# Mutating a minibinder against a DUF2116 family Zn-ribbon protein

The target was a DUF2116 family Zn-ribbon domain-containing protein from Bacteroidota.

Target sequence, possibly a single domain: MEKLISCLECGGAMKGRRGKKFCSDQCRAAYHNTQKSDEEKKVLQLNSILRKNRSILKKLNPEGYTNLRPEVLKQLGFDFRFYTHQYKTDQDATYYFCYEWGYQVLEQQGKVLIVQWQKYMKPFSPLPK

Starting binder: SYEDSREELMKMLHEITAVHDRLLAAEKKYGKRSPEARRLRRKFDRMVREAIRKAEAGGHERLERAFRRFEGV

The two are predicted to dock like this:
């Protein structure tokens, strides 16, 4: 027995077996184009967060070895949830990078060390030449 | 060259900073007189002394001051 079901794009009634999603190829294409646009917006939002994080780190640390409290970063809008990659040192320290600028957590001092990527951290060059 | 030694000293600064945090963790967990804390203290002090000598030899005044802040900490 065929049921009346709703198209996911237009909401229009259609006949079909369970699992039919679209009443036409036009609705199928429109639905998928909207999904791709929404996915791209999320990617752009993440890129914006990462660029802001990078900018904050770069501005606060022109010398490449500034220590500060994480609250300073948060007050400037830094988002600790997002980074591009990690680097683990031979001393068991982990650096969290937003491109070529990153930080190390100093747990016992309640601080972070802001770092810039260095050649010894190969092969993870964070920027194209 | 001056730039090559600056890069080496930056690596040393990052390593000293990491070892210092590990030392503080060991002192908190095991006590300052524990074998692990004493081992890390000796390692940390050696790293700081070496970094100061290299910064002086290479004429890196800002980095030398940064390393000297670790003396006695």
């Amino acid at each position: 027995m065929e049921k009346l079901i709703s198209c996911l794009e237009c909401g229009g009634a259609m006949k079909g077996r369970r699992g039919k999603k679209f009443c036409s190829d036009q609705c199928r294409a429109a639905y998928h184009n909207t999904q791709k646009s929404d996915e791209e917006k999320k990617v752009l939002q993440l890129n914006s967060i990462l660029r802001k994080n990078r900018s904050i780190l770069k501005k606060l640390n022109p010398e490449g070895y500034t220590n500060l409290r994480p609250e300073v970063l948060k007050q400037l809008g830094f988002d600790f949830r997002f980074y591009t990659h990690q680097y683990k040192t031979d001393q068991d320290a982990t650096y969290y990078f937003c491109y070529e600028w990153g930080y190390q957590v100093l747990e016992q001092q309640g601080k972070v060390l802001i770092v810039q990527w260095q050649k010894y951290m190969k092969p993870f060059s964070p920027l194209p030449k | 060259s001056y730039e090559d030694s600056r890069e080496e000293l930056m690596k040393m600064l990052h390593e000293i900073t990491a070892v210092h945090d590990r030392l503080l963790a060991a002192e908190k967990k095991y006590g300052k007189r524990s074998p692990e804390a004493r081992r890390l203290r000796r390692k940390f002090d050696r790293m700081v002394r070496e970094a100061i000598r290299k910064a002086e030899a290479g004429g890196h005044e800002r980095l030398e001051r940064a390393f000297r802040r670790f003396e006695g900490v």

All structures and effects described here are a model's predictions and have not been verified by measurement.

## Trial 1: E15->Q

The complex with the binder bearing E15->Q was predicted to be about as tight as the starting one. E15, in the binder's first helix, had rested against target Q91, while glutamine only grazed it. Neither that contact nor the negative charge seemed to matter much. The starting binder remained the best design so far.

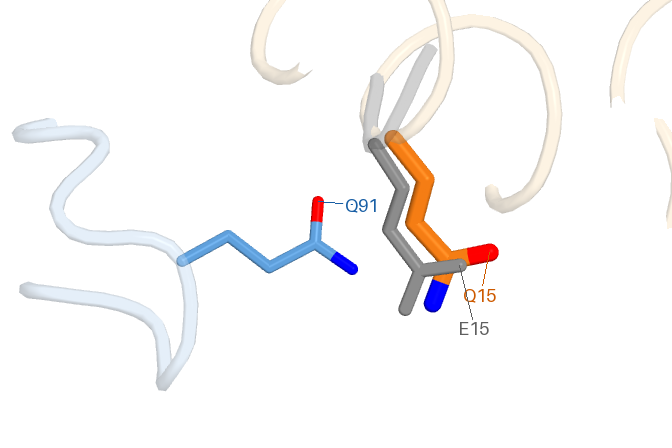
E15->Q beside target Q91, with the old side chain in gray, the new one in orange and target residues in blue. These views use one predicted model apiece and draw its polar contacts as dashes; the text counts only contacts that most of the models share.

## Trial 2: K11->I

As for K11->I, the binder ended up with weaker predicted binding, and the mutation was dropped. K11, in helix 1, had lain against target Y120. With isoleucine the binder docked differently, and position 11 met target V72 instead. Lysine's long, flexible chain can lie along an aromatic ring, and it may have helped set the original orientation.

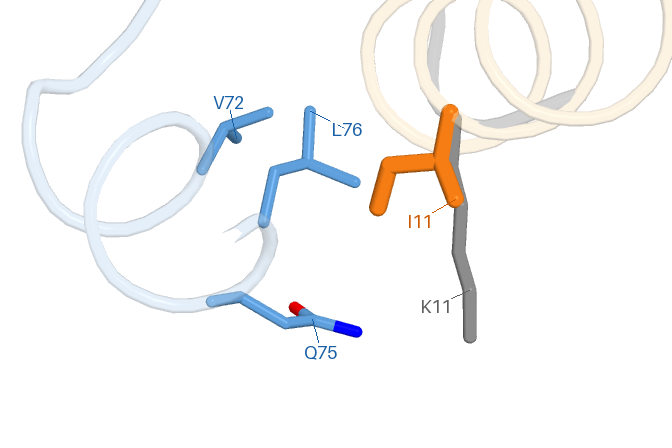
K11->I with target V72, Q75 and L76, the old binder overlaid on the new pose.

## Trial 3: K11->R and A25->V

In the variant with K11->R and A25->V, the binder's modelled hold on the target was weaker, so neither was kept. Both helix 1 positions retained their target partners, Y120 for arginine and Q108 for valine. The contacts did not explain the decline, and either mutation could have caused it.

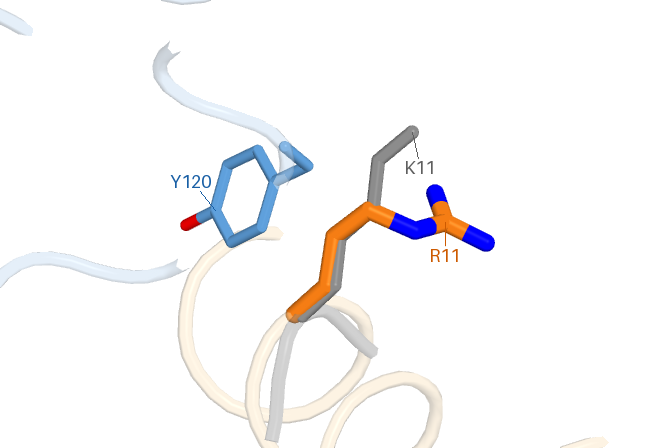
K11->R beside target Y120.

## Trial 4: A18->L, D21->L and R22->L

The affinity of the variant with A18->L, D21->L and R22->L was estimated to be far lower than that of the best design so far, and it was discarded. The model could not place it reliably on the target.

All three positions lay in helix 1. A18 had only brushed target Q91, A93 and Q104, but D21 had hydrogen-bonded to the backbone of target E107 and Q108, and R22 to target Q91. Leucine's side chain cannot form hydrogen bonds, so stripping away these polar links was a plausible cause, though added bulk at 18 may also have contributed.

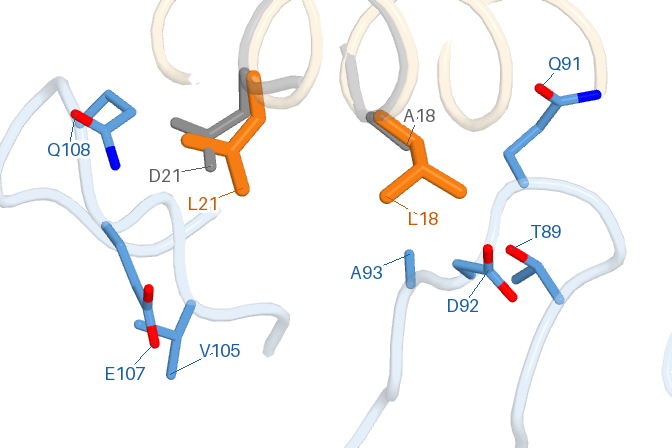
D21->L and A18->L overlaid on the earlier design's pose, near target residues including T89, Q91, E107 and Q108.

## Trial 5: D21->Q, E36->A and F70->N

With D21->Q, E36->A and F70->N, the binder's predicted association with the target improved, and this became the best design so far.

Like the aspartate, Q21 sat against target L106 and Q108 and bonded to the backbone of E107 and Q108, but it added a hydrogen bond to target Q109. Glutamine is longer and can both donate and accept hydrogen bonds, which may suit this loop. Elsewhere, binder M10 and H14 gained packing with target Q118 and Y120, while binder K43 lost its bond to target Q91.

Positions 36 (helix 2) and 70 (helix 3) had no consistent target contact before or after. Still, the three mutations came together, so none could take sole credit.

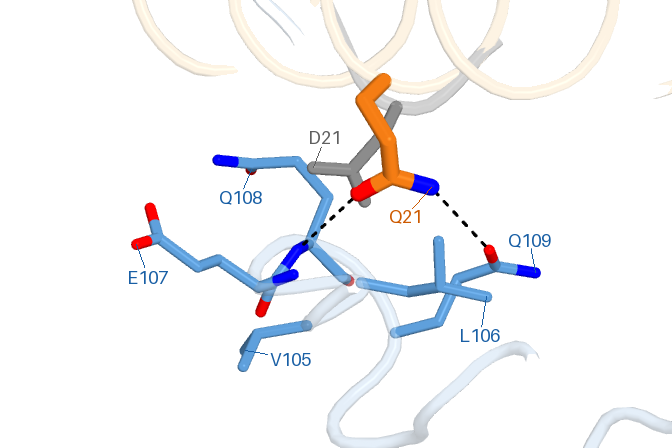
D21->Q with target V105, L106, E107, Q108 and Q109.

## Trial 6: A18->E and E71->M

Once A18->E and E71->M were introduced, the modelled interaction strengthened, and both were carried forward in the new best design so far.

Alanine had hardly reached the target. Glutamate hydrogen-bonded to target T89 and Y95 and nestled against those residues, Q91 and A93. A carboxylate is a natural partner for threonine and tyrosine hydroxyls. Binder T17 also gained contact with target Q104, although binder H14 lost its contact with target Y95. Position 71, in helix 3, stayed off the interface. That made E18 the likelier source of the gain, though this trial did not isolate it.

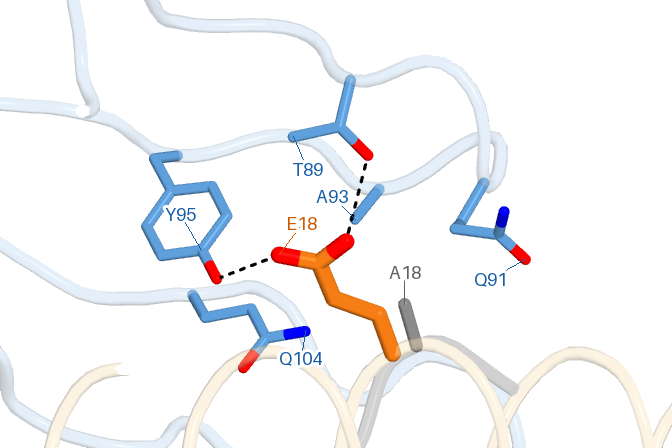
A18->E among target T89, Q91, A93, Y95 and Q104.

## Trial 7: D4->E

The complex bearing D4->E was likely no tighter or looser than that of the best design so far, and the mutation was not adopted. Neither acid at this early helix 1 position engaged the target consistently. Binder E18 lost its packing with target Q91, apparently at little cost.

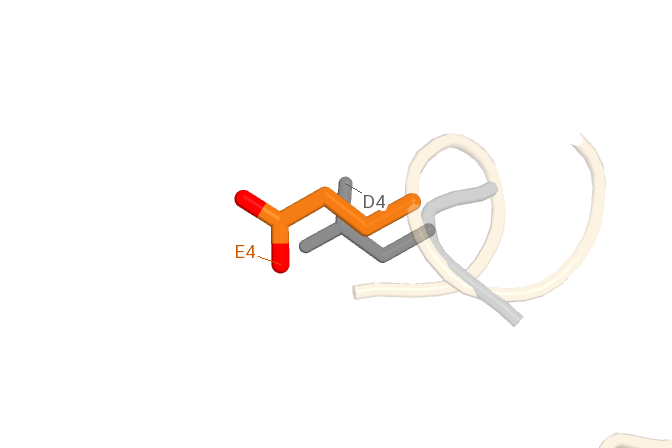
D4->E, with no target residue near enough to be drawn.

## Trial 8: K11->M and Q21->S

As for K11->M with Q21->S, the binder was expected to bind far worse, and the pair was set aside. No dependable binding pose emerged. Serine was probably too short to reproduce glutamine's bonds to the target's E107–Q109 loop, while methionine removed the charge from the residue beside target Y120. The two effects could not be separated.

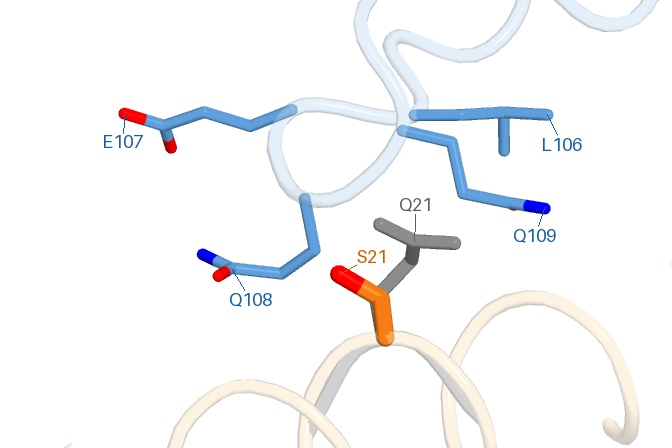
Q21->S overlaid on the earlier design's pose, with target L106, E107, Q108 and Q109.

## Trial 9: Q21->M and K43->E

In the variant with Q21->M and K43->E, the binder's predicted hold was much weaker, and neither was retained.

Methionine, similar in length to glutamine, still lay against target L106, Q108 and Q109, but its hydrogen bonds were gone. Binder T17 also lost touch with target Q104 and L106. In helix 2, K43 had only skimmed target Q91, and glutamate made no lasting contact. The charge reversal could have contributed, but the leucine, serine and methionine variants together suggested that position 21 needed both reach and hydrogen bonding.

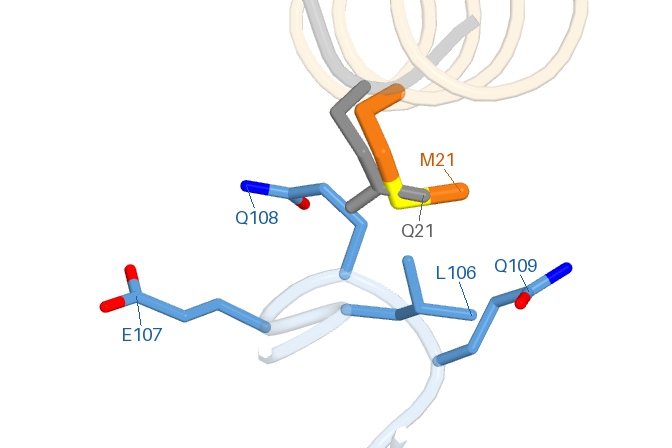
Q21->M with target L106, E107, Q108 and Q109.

## Trial 10: E18->S, R22->K and R62->H

The affinity of the variant with E18->S, R22->K and R62->H was estimated to be lower, leaving the best design so far in place.

Serine touched target Q91 but lacked glutamate's bonds to T89 and Y95. Lysine lost arginine's hydrogen bond to target Q91. In helix 3, histidine gave up R62's salt bridge with target E63 and merely brushed Y65. Each mutation removed a polar link, so any of them might have been responsible.

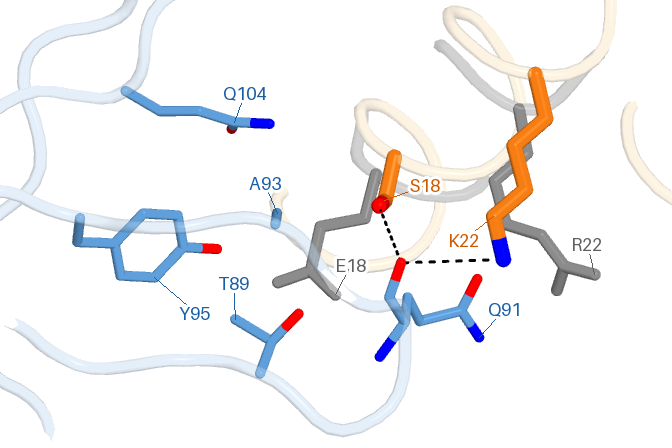
E18->S and R22->K near target T89, Q91, A93, Y95 and Q104.

## Trial 11: L13->I

With L13->I, the modelled association deteriorated, and leucine stayed. Both isomers contacted target Y65 and L113 from helix 1, but the surroundings shifted. Binder R6 lost a bond to the backbone of target E63, and binder M10 and T17 lost contact with target Y65 and Q104, respectively. Gains included a hydrogen bond from binder H14 to target Y95. Isoleucine branches closer to the backbone and is less favorable in helices, which may have altered how this helix sat.

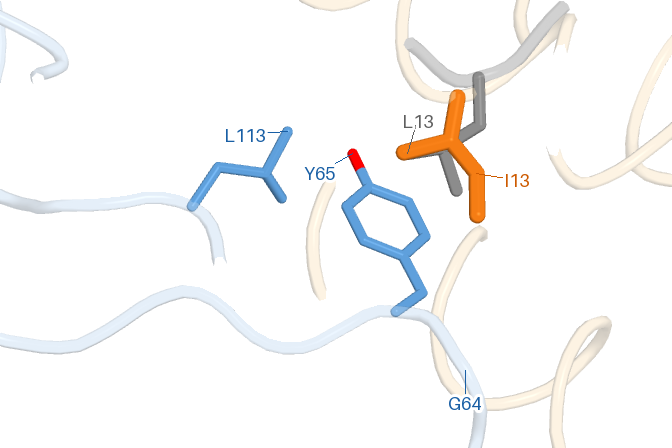
L13->I with target G64, Y65 and L113.

## Trial 12: T17->Q, L24->T and R62->V

Once T17->Q, L24->T and R62->V were introduced, the predicted interaction weakened sharply, and all three were dropped.

T17, midway along helix 1, had fitted against target Q104, L106 and L113, whereas the longer glutamine made only glancing contacts. Farther along, threonine at 24 kept target Q108 but lost Q109. Valine at 62 touched target E63 and Y65 but could not form a salt bridge. Binder E18 also lost its bond to target T89. A poor fit at 17 was one possible cause among several.

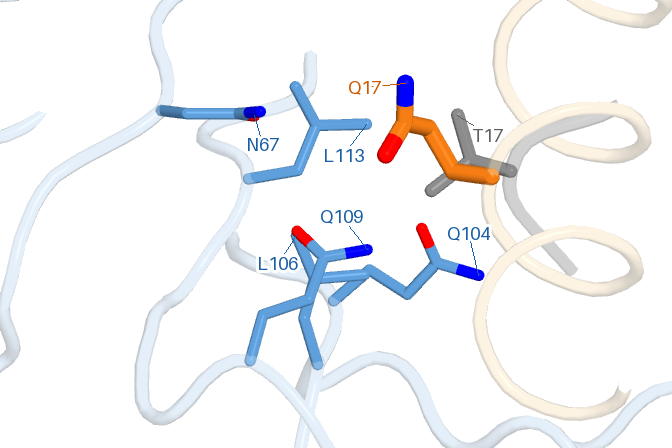
T17->Q with target N67, Q104, L106, Q109 and L113.

## Trial 13: T17->R and A25->D

The complex bearing T17->R and A25->D was likely far looser than that of the best design so far, and the pair was not kept. The model found no convincing placement for the binder. Arginine put a large, charged group where threonine had met target L106 and L113, and aspartate put a charge where alanine had sat against target Q108. Either could have disrupted a close fit.

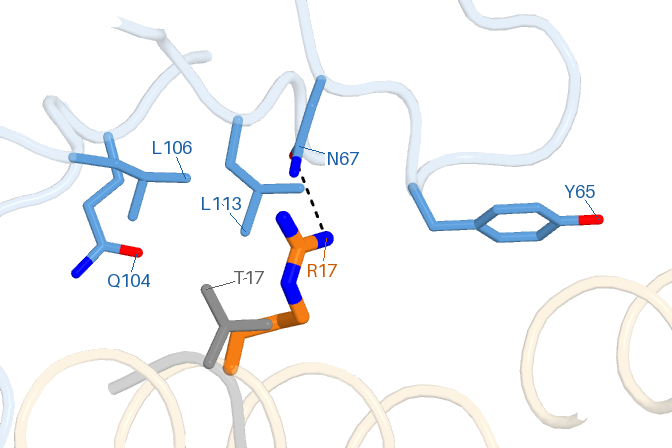
T17->R with target Y65, N67, Q104, L106 and L113.

## Trial 14: T17->L and R62->N

As for T17->L with R62->N, the binder ended up with much poorer predicted binding, and neither was carried forward.

Leucine might seem suited to a site lined by leucines, yet it kept only target L113, losing Q104 and L106. Asparagine at 62 traded the salt bridge with target E63 for a hydrogen bond. Every replacement of T17 had been larger, and all had fared badly whether polar, charged or hydrophobic. That hinted at limited room, although none was tested alone.

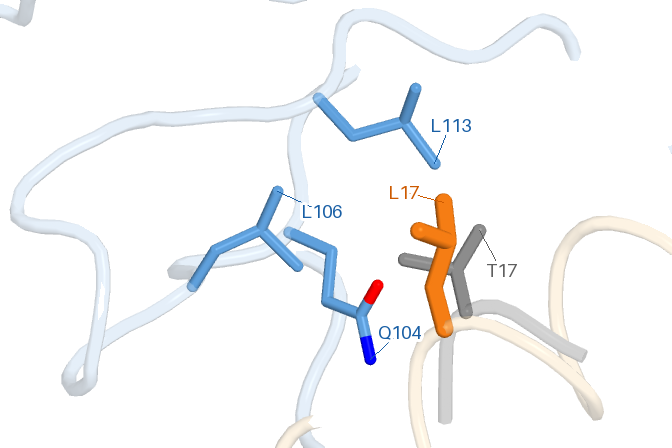
T17->L with target Q104, L106 and L113.

## Trial 15: V73->Y

In the V73->Y variant, the binder's computed hold was essentially unchanged, so valine stayed. This last residue sat in a loop and had no regular target contact in either form, so the aromatic ring added no packing. Binder M10 lost contact with target Y65 without evident cost.

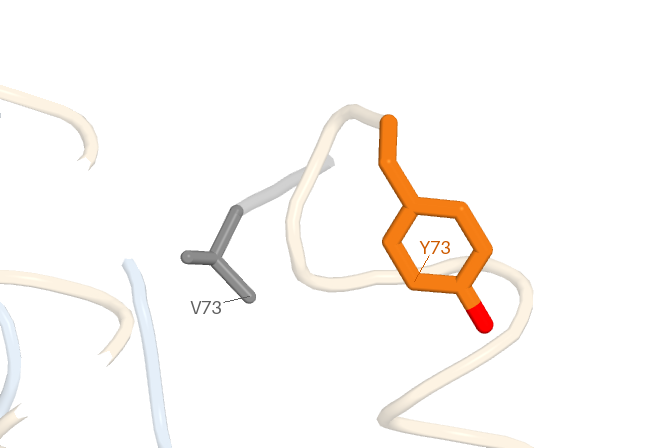
V73->Y, the old binder overlaid on the new pose, with no target residue near enough to be drawn.

## Trial 16: E18->G and R62->Q

The affinity of the variant with E18->G and R62->Q was estimated to be lower than that of the best design so far, and it was discarded. Glycine lost the bonds to target T89 and Y95, and it also tends to destabilize helices. Glutamine at 62 only grazed target E63 and Y65. A salt bridge between binder E7 and target K119 appeared, but evidently did not compensate.

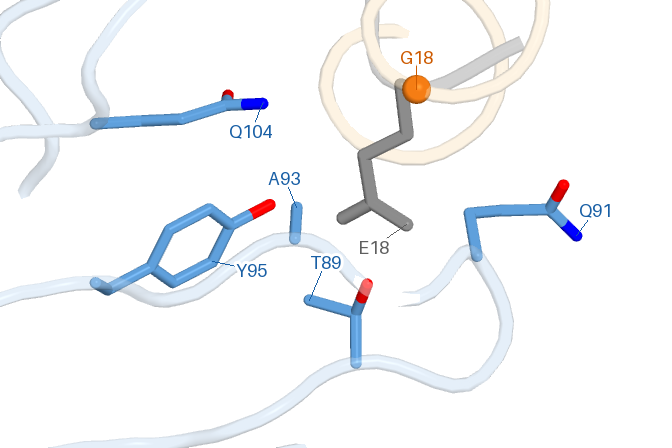
E18->G with target T89, Q91, A93, Y95 and Q104.

## Trial 17: E18->D

With E18->D, the predicted association deteriorated, and glutamate was retained. Aspartate still bonded to target T89, but took Q104 as a partner instead of Y95 and lost glutamate's packing. Binder T17 also lost contact with target Q104 and L106. This single mutation preserved the charge and removed one methylene, which suggested that glutamate's reach mattered.

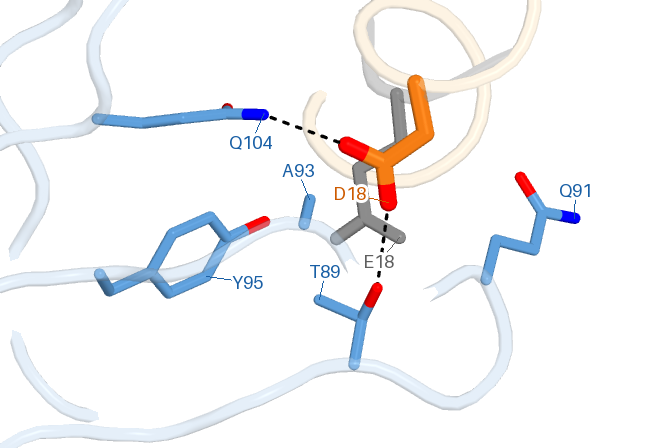
E18->D with target T89, Q91, A93, Y95 and Q104.

## Trial 18: E64->L

Once E64->L was introduced, the modelled interaction strengthened greatly, giving a new best design so far.

Neither side chain at this helix 3 position engaged the target consistently, so the effect appeared indirect. Binder T17 gained a hydrogen bond to target Y65, binder E7 met target K119, and binder M10 exchanged target G64 and Y65 for Q118. Binder R6 lost its bond to the backbone of target E63. Leucine may have changed how the binder's helices packed together, but the contacts did not establish why the gain was so large.

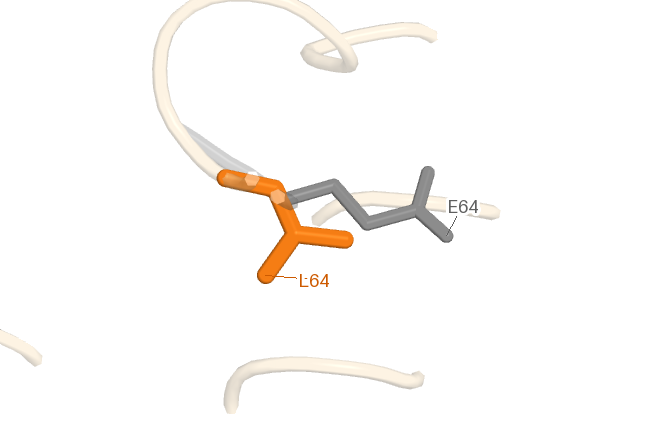
E64->L, the old binder overlaid on the new pose, with no target residue near enough to be drawn.

## The final design

The best design overall carried A18->E, D21->Q, E36->A, E64->L, F70->N and E71->M. It was predicted to bind far better than the starting binder, and its interface was modelled with confidence.

Final binder: SYEDSREELMKMLHEITEVHQRLLAAEKKYGKRSPAARRLRRKFDRMVREAIRKAEAGGHERLLRAFRRNMGV

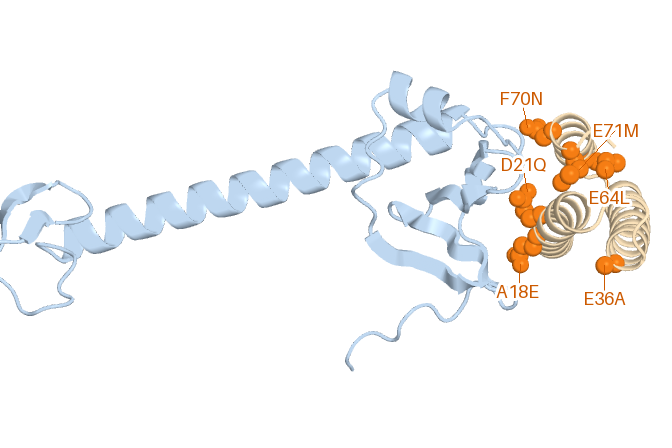
The final complex, with the target in pale blue, the binder in pale orange and side chains that differ from the start as orange spheres.

## What this target wants from a binder

The predictions favored a helix lying across the target's strands and neighboring loops, anchored by long polar side chains. Binder position 18 did best as glutamate, reaching the hydroxyls of target T89 and Y95. Position 21 did best as glutamine, bonding to the target's E107–Q109 loop, with L24 and a small A25 alongside.

Close by, the models preferred a compact threonine at 17, against target L113 and bonded to Y65, and leucine at 13, also against Y65. Binder E7, K11 and H14 gathered around target Y120, and no variant that replaced K11 did as well.

Helix 3 supplied the rest of the final interface. Binder L63 and F67 met target G64 and Y65, and N70, without a consistent contact when first introduced, bonded to the backbone of target Y65 and N67. Binder R69 formed the salt bridge with target E63 that R62 had made earlier. Leucine was strongly favored over glutamate at binder position 64, despite making no direct contact.

The predictions argued against shortening the side chains at 18 and 21 or making them hydrophobic, enlarging 17, and putting isoleucine at 11 or 13. Apart from E18->D and the isoleucine substitutions, those warnings rested on combined mutations and were less certain.